Student: The target is cytidine deaminase from Halocatena.

Target sequence: MNDSDLIEQAETALASAYVPYSEYRVGAAIETDDGTVFTGCNIETANYSNSLHAEEIAVGTAVAAGHRAFTRLAVVSSARDGVTPCGMCRQTLAEFCNEELRILCAVEEDIEEYTLGTLLPAAISRDTLENA

Starting binder: GREAIYRLAEKYAYELGFFTPNQLFSLMELVAERYPEEEFLRKIERFMRLLKEVGPDITLLEMLEILREVFPDQSEDFIKALAYQIQ

In silico complex, binder last:
Amino acid sequence: MNDSDLIEQAETALASAYVPYSEYRVGAAIETDDGTVFTGCNIETANYSNSLHAEEIAVGTAVAAGHRAFTRLAVVSSARDGVTPCGMCRQTLAEFCNEELRILCAVEEDIEEYTLGTLLPAAISRDTLENA
Amino acid sequence: GREAIYRLAEKYAYELGFFTPNQLFSLMELVAERYPEEEFLRKIERFMRLLKEVGPDITLLEMLEILREVFPDQSEDFIKALAYQIQ
């Protein structure tokens, strides 16, 4: 599966988003180390903090199916604005993934790529916490 | 730089008590790209003050309204992206 195929899976997933308050749909697709893909979409609730992110659902679905190791994550919003994983989801990803996890974000017809290490800098790592 | 933004996120996370540094940092990264430093700091301070007034039971509609008030010059799509990032 090439990177564009993973983005397409994330985009397909956003169609199911439950977003009555913002209408901002996000889809995510995560690839396991054996090549299996799990998807998620965001779910809004009236209470802000109870809403669920697309990335969180994708990771959670994969973990519930028995997977613990991942190679790529794709995230797409309905605006195709280059949405990255939120800060909370970056920390969830760090529970299972090392700094080399590739993160693919759709911006219009292009893909902007990061690593988890880039999005979750050393200031947030064990080294940063020890030096604080 | 990013390190300075993260330290600011840590400070405000401690002061608010209901968002993590990572949640605030992800929003602050986006906002820092849109404003010079002095204006960024003023807007972030105002945003944090309004969040503290509403408290941890803030609704998604209240969050969108606060973001629109603090960032009235930004598009609706950007406002929605910010709401997603800090969520």
């Amino acid at each position: 599966m090439n990177d564009s195929d993973l983005i397409e899976q994330a985009e397909t997933a956003l169609a199911s988003a439950y977003v009555p308050y913002s209408e901002y749909r996000v889809g995510a697709a995560i690839e396991t180390d054996d090549g299996t893909v799990f998807t998620g979409c965001n779910i809004e609730t009236a209470n802000y903090s109870n809403s669920l992110h697309a990335e969180e659902i994708a990771v959670g679905t994969a973990v519930a199916a028995g997977h613990r190791a991942f190679t790529r994550l794709a995230v797409v919003s309905s605006a195709r604005d280059g949405v990255t994983p939120c800060g909370m989801c970056r920390q969830t990803l760090a529970e299972f993934c090392n700094e080399e996890l590739r993160i693919l974000c759709a911006v219009e017809e292009d893909i902007e790529e990061y690593t988890l290490g880039t999005l979750l800098p050393a200031a947030i790592s064990r080294d940063t916490l020890e030096n604080a | 730089g990013r390190e300075a933004i993260y330290r600011l996120a840590e400070k405000y996370a401690y002061e608010l008590g209901f968002f993590t540094p990572n949640q605030l940092f992800s929003l602050m990264e986006l906002v820092a790209e849109r404003y010079p430093e002095e204006e960024f700091l003023r807007k972030i301070e105002r945003f944090m003050r309004l969040l503290k007034e509403v408290g941890p039971d803030i609704t998604l509609l209240e969050m969108l309204e606060i973001l629109r008030e603090v960032f009235p010059d930004q598009s609706e799509d950007f406002i929605k992206a910010l709401a997603y990032q800090i969520q």

Every structure and binding outcome here comes from computation, not measurement.

The first trial edits binder Gln87 to Arg. This loop residue lies against target Tyr48, Ser51 and His53, hydrogen-bonding to each. What happens?

Tutor: It outperforms the start in silico and becomes the incumbent. Arginine stays against target Tyr48 and His53, reaches Met88 and forms a salt bridge with Glu56. That charge pairing probably explains the gain.

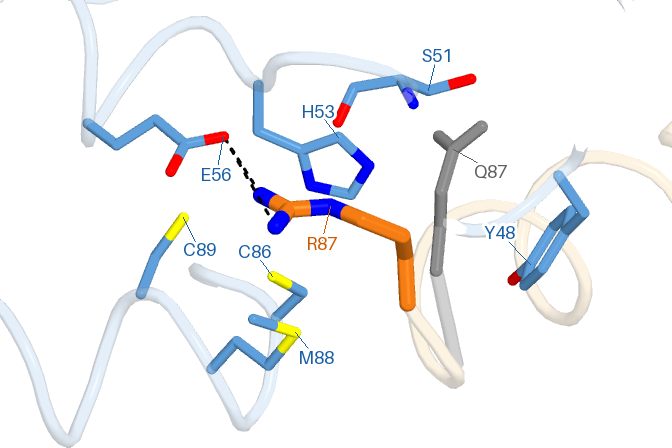
Binder Gln87 to Arg near target Tyr48, His53 and Glu56, with the old side chain gray, the new orange and target residues blue. The close-ups each come from a single predicted structure, whose polar contacts are dashed; the description keeps to bonds found in a majority of the models.

Student: What about Ile86 to Phe, in the binder's fifth helix, where isoleucine touches target Tyr48?

Tutor: Predicted binding is about unchanged, so the incumbent stays. Phenylalanine meets the same tyrosine, apparently with no net advantage here.

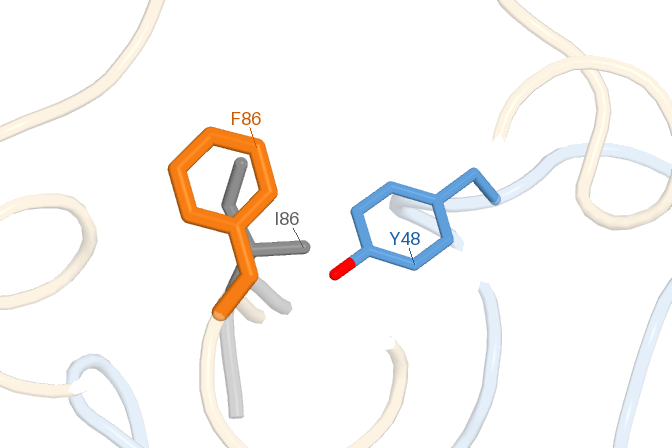
Binder Ile86 to Phe beside target Tyr48.

Student: Next come Leu61 to Asp, Ala81 to Gln and Arg87 to Lys. The leucine touches target Tyr21, the alanine grazes target Tyr24 and Asp81, and the arginine pairs with target Glu56.

Tutor: The variant ties with the incumbent in silico and is not kept. Binder Asp61 nearly loses target Tyr21, while binder Gln81 meets target Asp81. Lysine preserves the salt bridge, suggesting that either positive residue can serve, though the edits could offset one another.

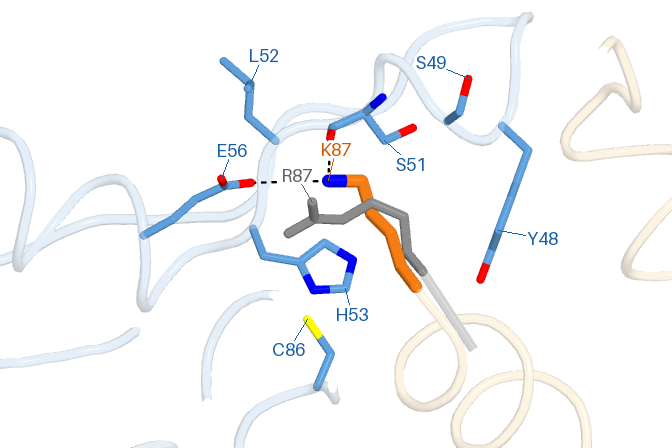
Binder Arg87 to Lys among target Tyr48, Ser51, His53 and Glu56.

Student: And Tyr6 to Ile, Asn22 to Leu and Ile86 to Tyr? Binder Tyr6 skims target Pro121, Asn22 touches target Gly87 and hydrogen-bonds to Gln91, and Ile86 meets target Tyr48.

Tutor: Together they are predicted to diminish binding. Both new aliphatic side chains reach target Ile124, and binder Tyr86 keeps the tyrosine contact. However, leucine cannot hydrogen-bond to target Gln91, and binder Phe19 leaves target Tyr48. Either loss might contribute.

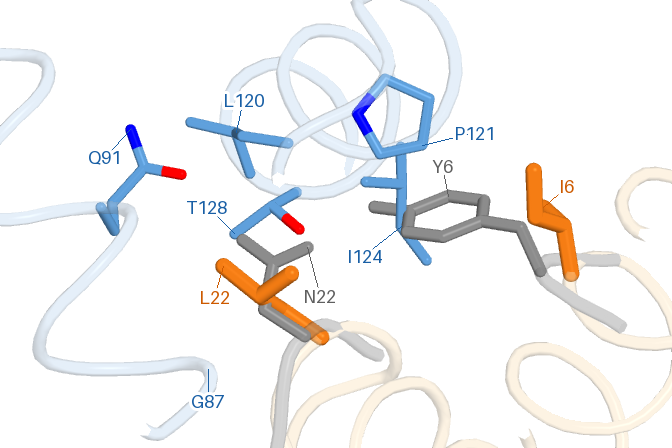
Binder Asn22 to Leu and Tyr6 to Ile near target Gln91, Leu120 and Ile124.

Student: How about Ser26 to Thr, Asp57 to Asn and Leu60 to Val? The serine hydrogen-bonds to target Gly87's backbone, and the aspartate brushes target Asn47. The leucine, in the fourth helix, contacts target Tyr21, Glu44 and Tyr48.

Tutor: This set outperforms the incumbent by a wide margin in silico and replaces it. Binder Thr26 rests on target Arg90, and Asn57 remains peripheral. Valine gives up target Glu44 but keeps both tyrosines and a backbone hydrogen bond to Ala46. The smaller side chain may let the binder seat better, but no edit can be credited alone.

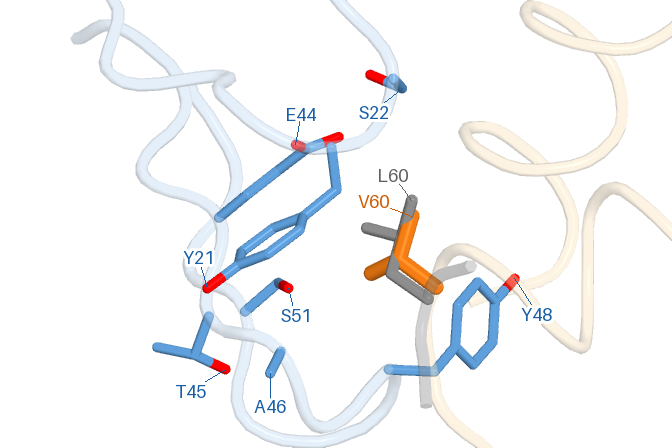
Binder Leu60 to Val near target Tyr21, Glu44, Ala46 and Tyr48.

Student: Now Phe19 to Ile, Ala83 to Val and Arg87 to Leu. All three old residues contact target Tyr48, the alanine through its backbone, and the arginine also pairs with target Glu56.

Tutor: Predicted binding drops sharply. Binder Ile19 hardly reaches the tyrosine, Val83 has no lasting contact, and Leu87 loses the salt bridge and hydrogen bonds. The cost may be shared among them.

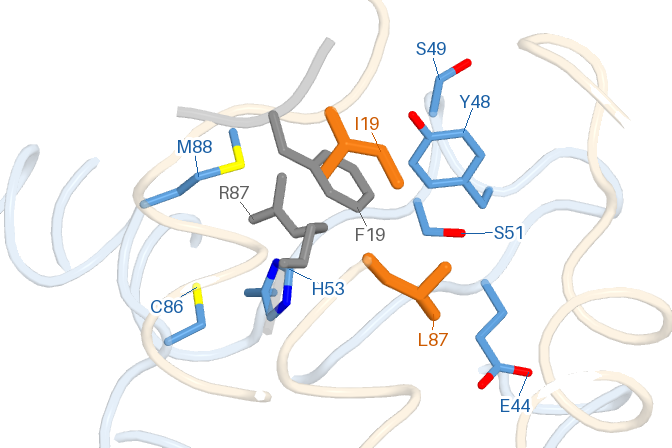
Binder Arg87 to Leu and Phe19 to Ile around target Tyr48, Ser51 and His53.

Student: What does Val60 to Ala do alone? Valine touches target Tyr21 and Tyr48.

Tutor: It underperforms heavily in silico. Alanine retains target Tyr21 and the backbone bond to Ala46 but loses Tyr48, as do binder Phe19 and Ile58. A methyl group seems too small to hold this hydrophobic cluster together.

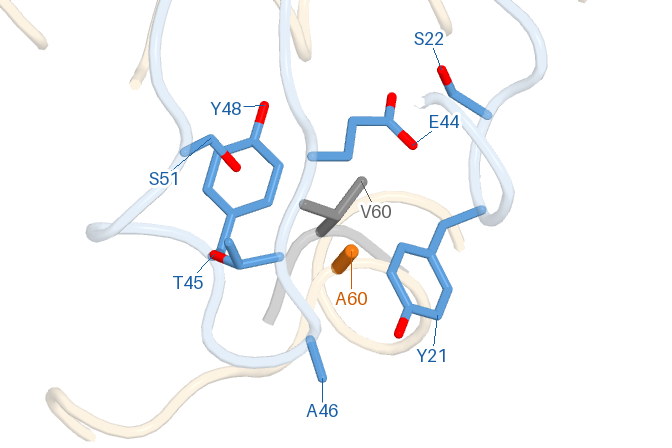
Binder Val60 to Ala near target Tyr21, Ala46 and Tyr48.

Student: And Arg87 to Ile? Arginine hydrogen-bonds to target Ser51 and His53 besides pairing with Glu56.

Tutor: The edit is predicted to diminish binding greatly. Isoleucine still touches target Tyr48, Ser51 and His53, but its side chain offers no charge or hydrogen bonds. Nonpolar contact appears to be a poor substitute here.

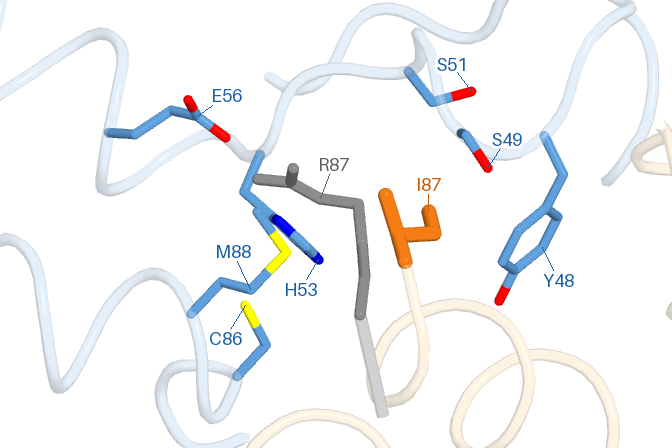
Binder Arg87 to Ile among target Tyr48, Ser51, His53 and Glu56.

Student: Next are Asp77 to Ile and Ile86 to Phe, both in the fifth helix. The aspartate grazes target Tyr24 and Asp81, and the isoleucine now only brushes target Tyr48 and Gly87.

Tutor: The pair is predicted to boost binding and is carried forward. Binder Ile77 settles against target Ala79 and Asp81, and Phe86 restores contact with target Tyr48. Removing a negative charge near a target aspartate plausibly helps. Phenylalanine was neutral earlier, but in a different background, so it may contribute too.

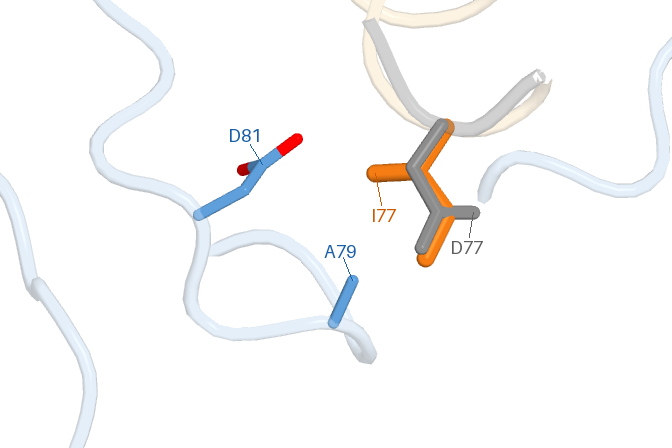
Binder Asp77 to Ile beside target Ala79 and Asp81.

Student: What about Lys80 to Tyr, Tyr84 to Ala and Phe86 to Tyr? The lysine hydrogen-bonds to target Ser22's backbone, and the phenylalanine touches target Tyr48. Binder Tyr84 nestles among target Tyr24, Val26, Asn42, His53 and Val83, hydrogen-bonding to Ala54 and Glu55.

Tutor: In silico, this variant underperforms badly. Binder Tyr80 loses lysine's hydrogen bond, Tyr86 shifts to target Val83 and Thr84, and Ala84 keeps only target Tyr24 and a backbone bond to His53. The emptied pocket is a likely cause, though it is not isolated.

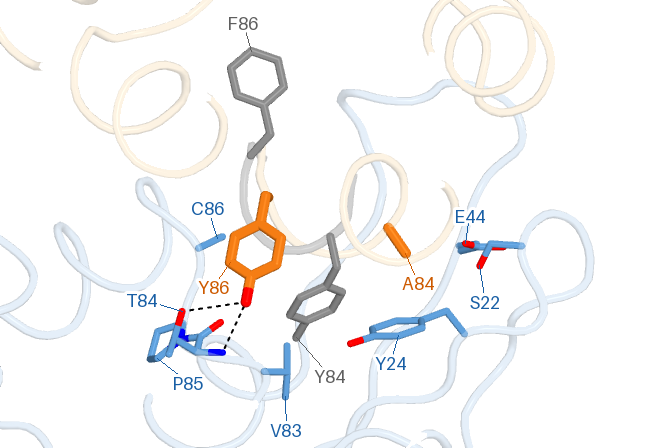
Binder Tyr84 to Ala and Phe86 to Tyr near target Tyr24, Val83 and Thr84.

Student: Suppose Arg87 to Gln, at the residue paired with target Glu56?

Tutor: The reversal is predicted to diminish binding. Glutamine hydrogen-bonds to target Tyr48 and His53 but forms no salt bridge. It costs less than isoleucine did, suggesting that polarity helps and positive charge helps further.

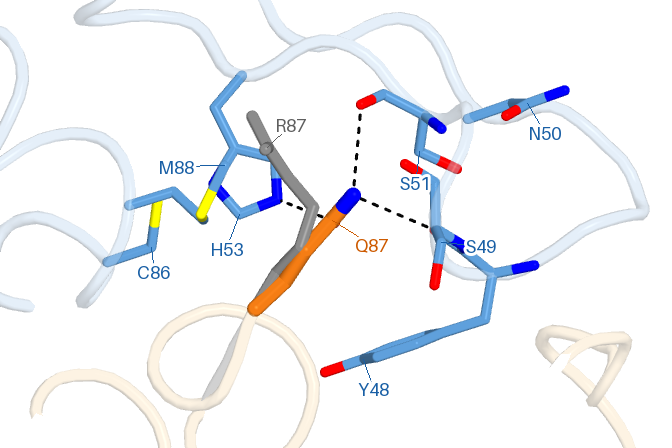
Binder Arg87 to Gln near target Tyr48, Ser51 and His53.

Student: Then Phe25 to Tyr and Phe86 to Ile? Binder Phe25, in the second helix, lies against target Pro121, and Phe86 against target Tyr48.

Tutor: The pair underperforms in silico. Both replacements keep those partners, so the contacts do not readily explain the decline.

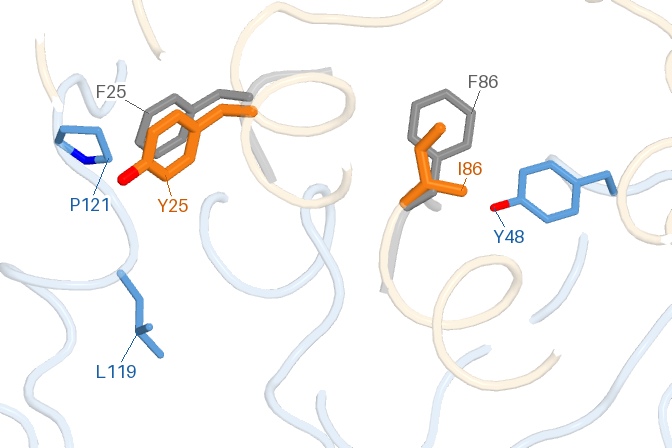
Binder Phe25 to Tyr and Phe86 to Ile near target Pro121 and Tyr48.

Student: How do Phe19 to Leu and Gln23 to Glu fare? The phenylalanine touches target Tyr48, and the glutamine target Gly87 and Met88.

Tutor: They are predicted to diminish binding steeply. Binder Leu19 makes no stable contact, and Glu23 keeps only target Met88. Like isoleucine earlier, leucine seems to lack the ring's reach, although the new negative charge could also hurt.

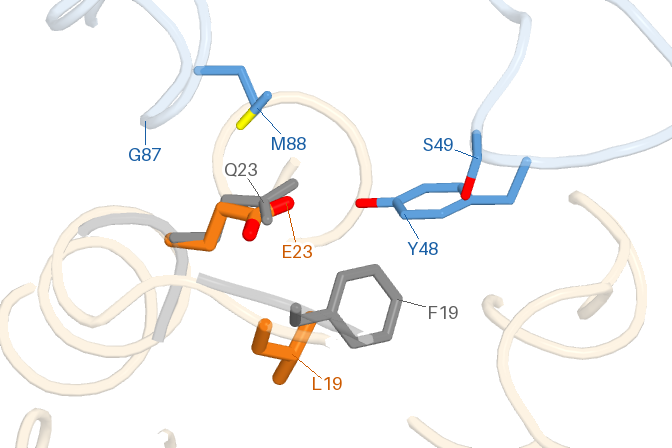
Binder Gln23 to Glu and Phe19 to Leu near target Tyr48, Gly87 and Met88.

Student: Now Asn22 to Ile, Phe25 to Asp and Ala83 to Asp. The old residues contact target Leu120, Pro121 and Tyr48, respectively.

Tutor: The variant falls far below the incumbent in silico. Its position on the target is too uncertain to describe contacts. Placing charges against nonpolar surfaces could be costly, but that is conjecture.

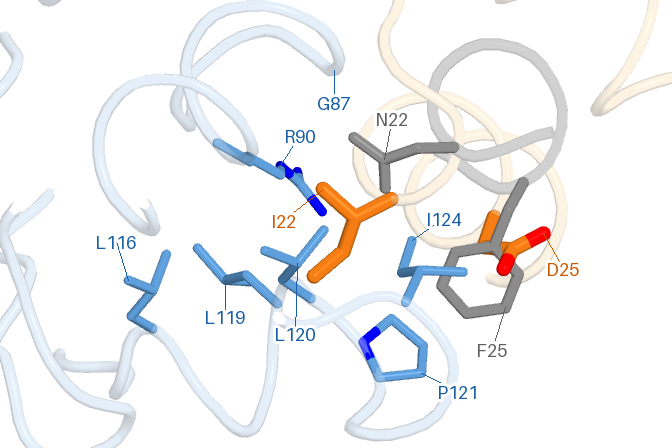
Binder Asn22 to Ile and Phe25 to Asp near target Leu120 and Pro121, with the variant overlaid on the incumbent's pose.

Student: And Lys80 to Arg with Tyr84 to Arg? The lysine contacts target Ser22 and Tyr24, while the tyrosine fills the pocket by target Glu55.

Tutor: Predicted binding suffers a large loss. Binder Arg80 preserves lysine's contacts. Arg84 forms a salt bridge with target Glu55 but loses Asn42, Val83 and the bond to Ala54. Charge pairing apparently cannot replace the ring's fit, though both edits are in play.

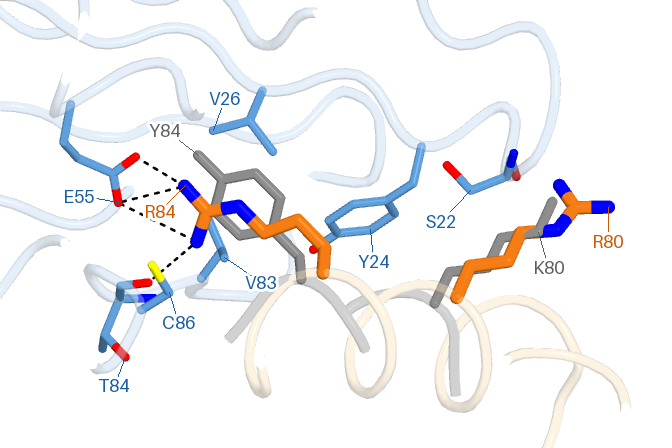
Binder Tyr84 to Arg and Lys80 to Arg near target Ser22, Tyr24 and Glu55.

Student: What of Phe25 to Tyr, Leu61 to Met and Tyr84 to Phe? The old residues meet target Pro121, Tyr21 and the Glu55 pocket, respectively.

Tutor: This combination underperforms in silico. All three keep their packing partners, but binder Phe84 lacks the hydroxyl that bonded to target Ala54 and Glu55. That may matter, although binder Tyr25 also appeared in an earlier decline.

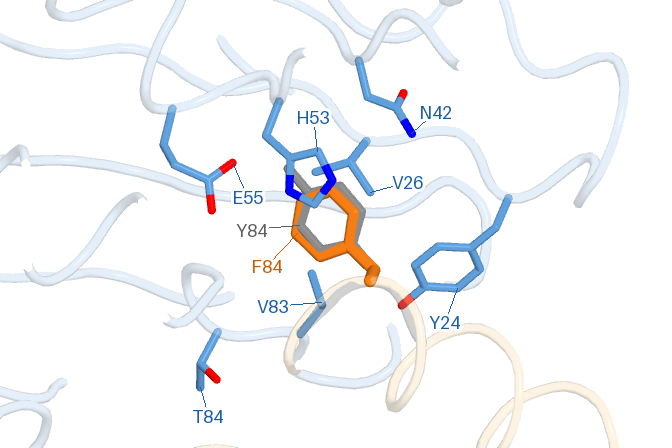
Binder Tyr84 to Phe among target Tyr24, Val26, His53 and Glu55.

Student: And Arg2 to Gln with Thr59 to Tyr? The arginine, in the first helix, hydrogen-bonds to target Thr118's backbone, and the loop threonine touches target Ala46.

Tutor: These are predicted to diminish binding severely. Neither replacement holds a contact, and binder Asn22 and Thr26 lose target Leu120 and Arg90. Glutamine may be too short or tyrosine too bulky, and this trial cannot tell which.

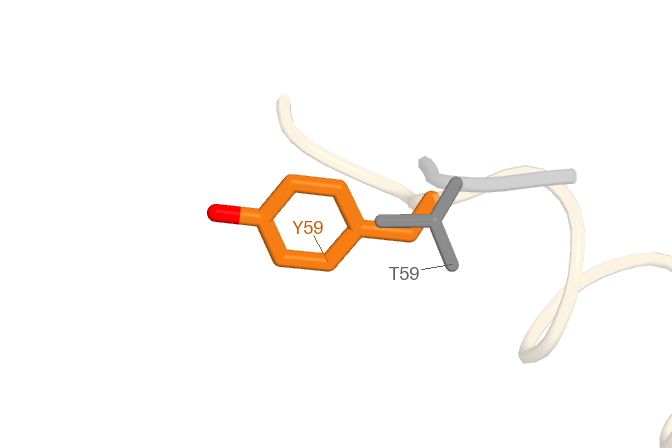
Binder Thr59 to Tyr, with the old binder overlaid on the new pose and no target residue near enough to draw.

Student: Which design comes out best?

Tutor: The one carrying Ser26 to Thr, Asp57 to Asn, Leu60 to Val, Asp77 to Ile, Ile86 to Phe and Gln87 to Arg. It far outperforms the start in silico, with a confidently predicted interface.

Final binder: GREAIYRLAEKYAYELGFFTPNQLFTLMELVAERYPEEEFLRKIERFMRLLKEVGPNITVLEMLEILREVFPDQSEIFIKALAYQFR

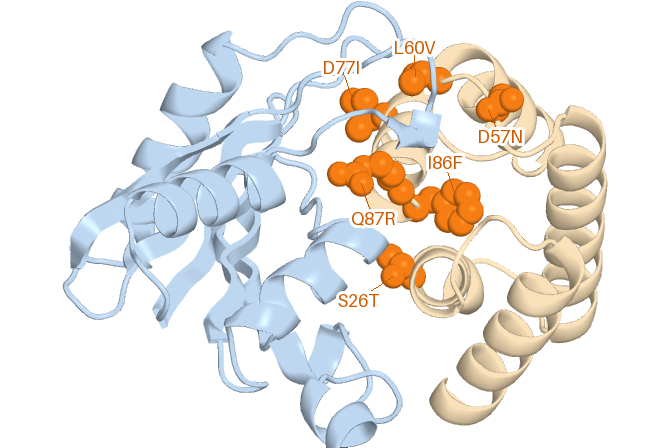
The final complex, with the target pale blue, the binder pale orange and side chains that differ from the start as orange spheres.

Student: What does this target want from a binder?

Tutor: Single edits give the firmest evidence. The predictions favor a long, positive side chain at binder position 87, paired with target Glu56, and valine over alanine at binder position 60, against target Tyr21 and Tyr48.

Combined edits suggest more tentatively that the binder needs tyrosine at 84 to fill the pocket and hydrogen-bond to target Glu55. They also favor phenylalanines at 19 and 86 against target Tyr48, phenylalanine at 25 against target Pro121, and isoleucine at 77 beside target Ala79 and Asp81. The binder's Arg2, Thr26 and Thr59 look worth keeping.

The predictions disfavor an uncharged residue at binder position 87, especially a nonpolar one, and alanine at 60. With less certainty, they warn against removing the binder's rings at 19 or 84, or putting acidic side chains against the target's nonpolar patches.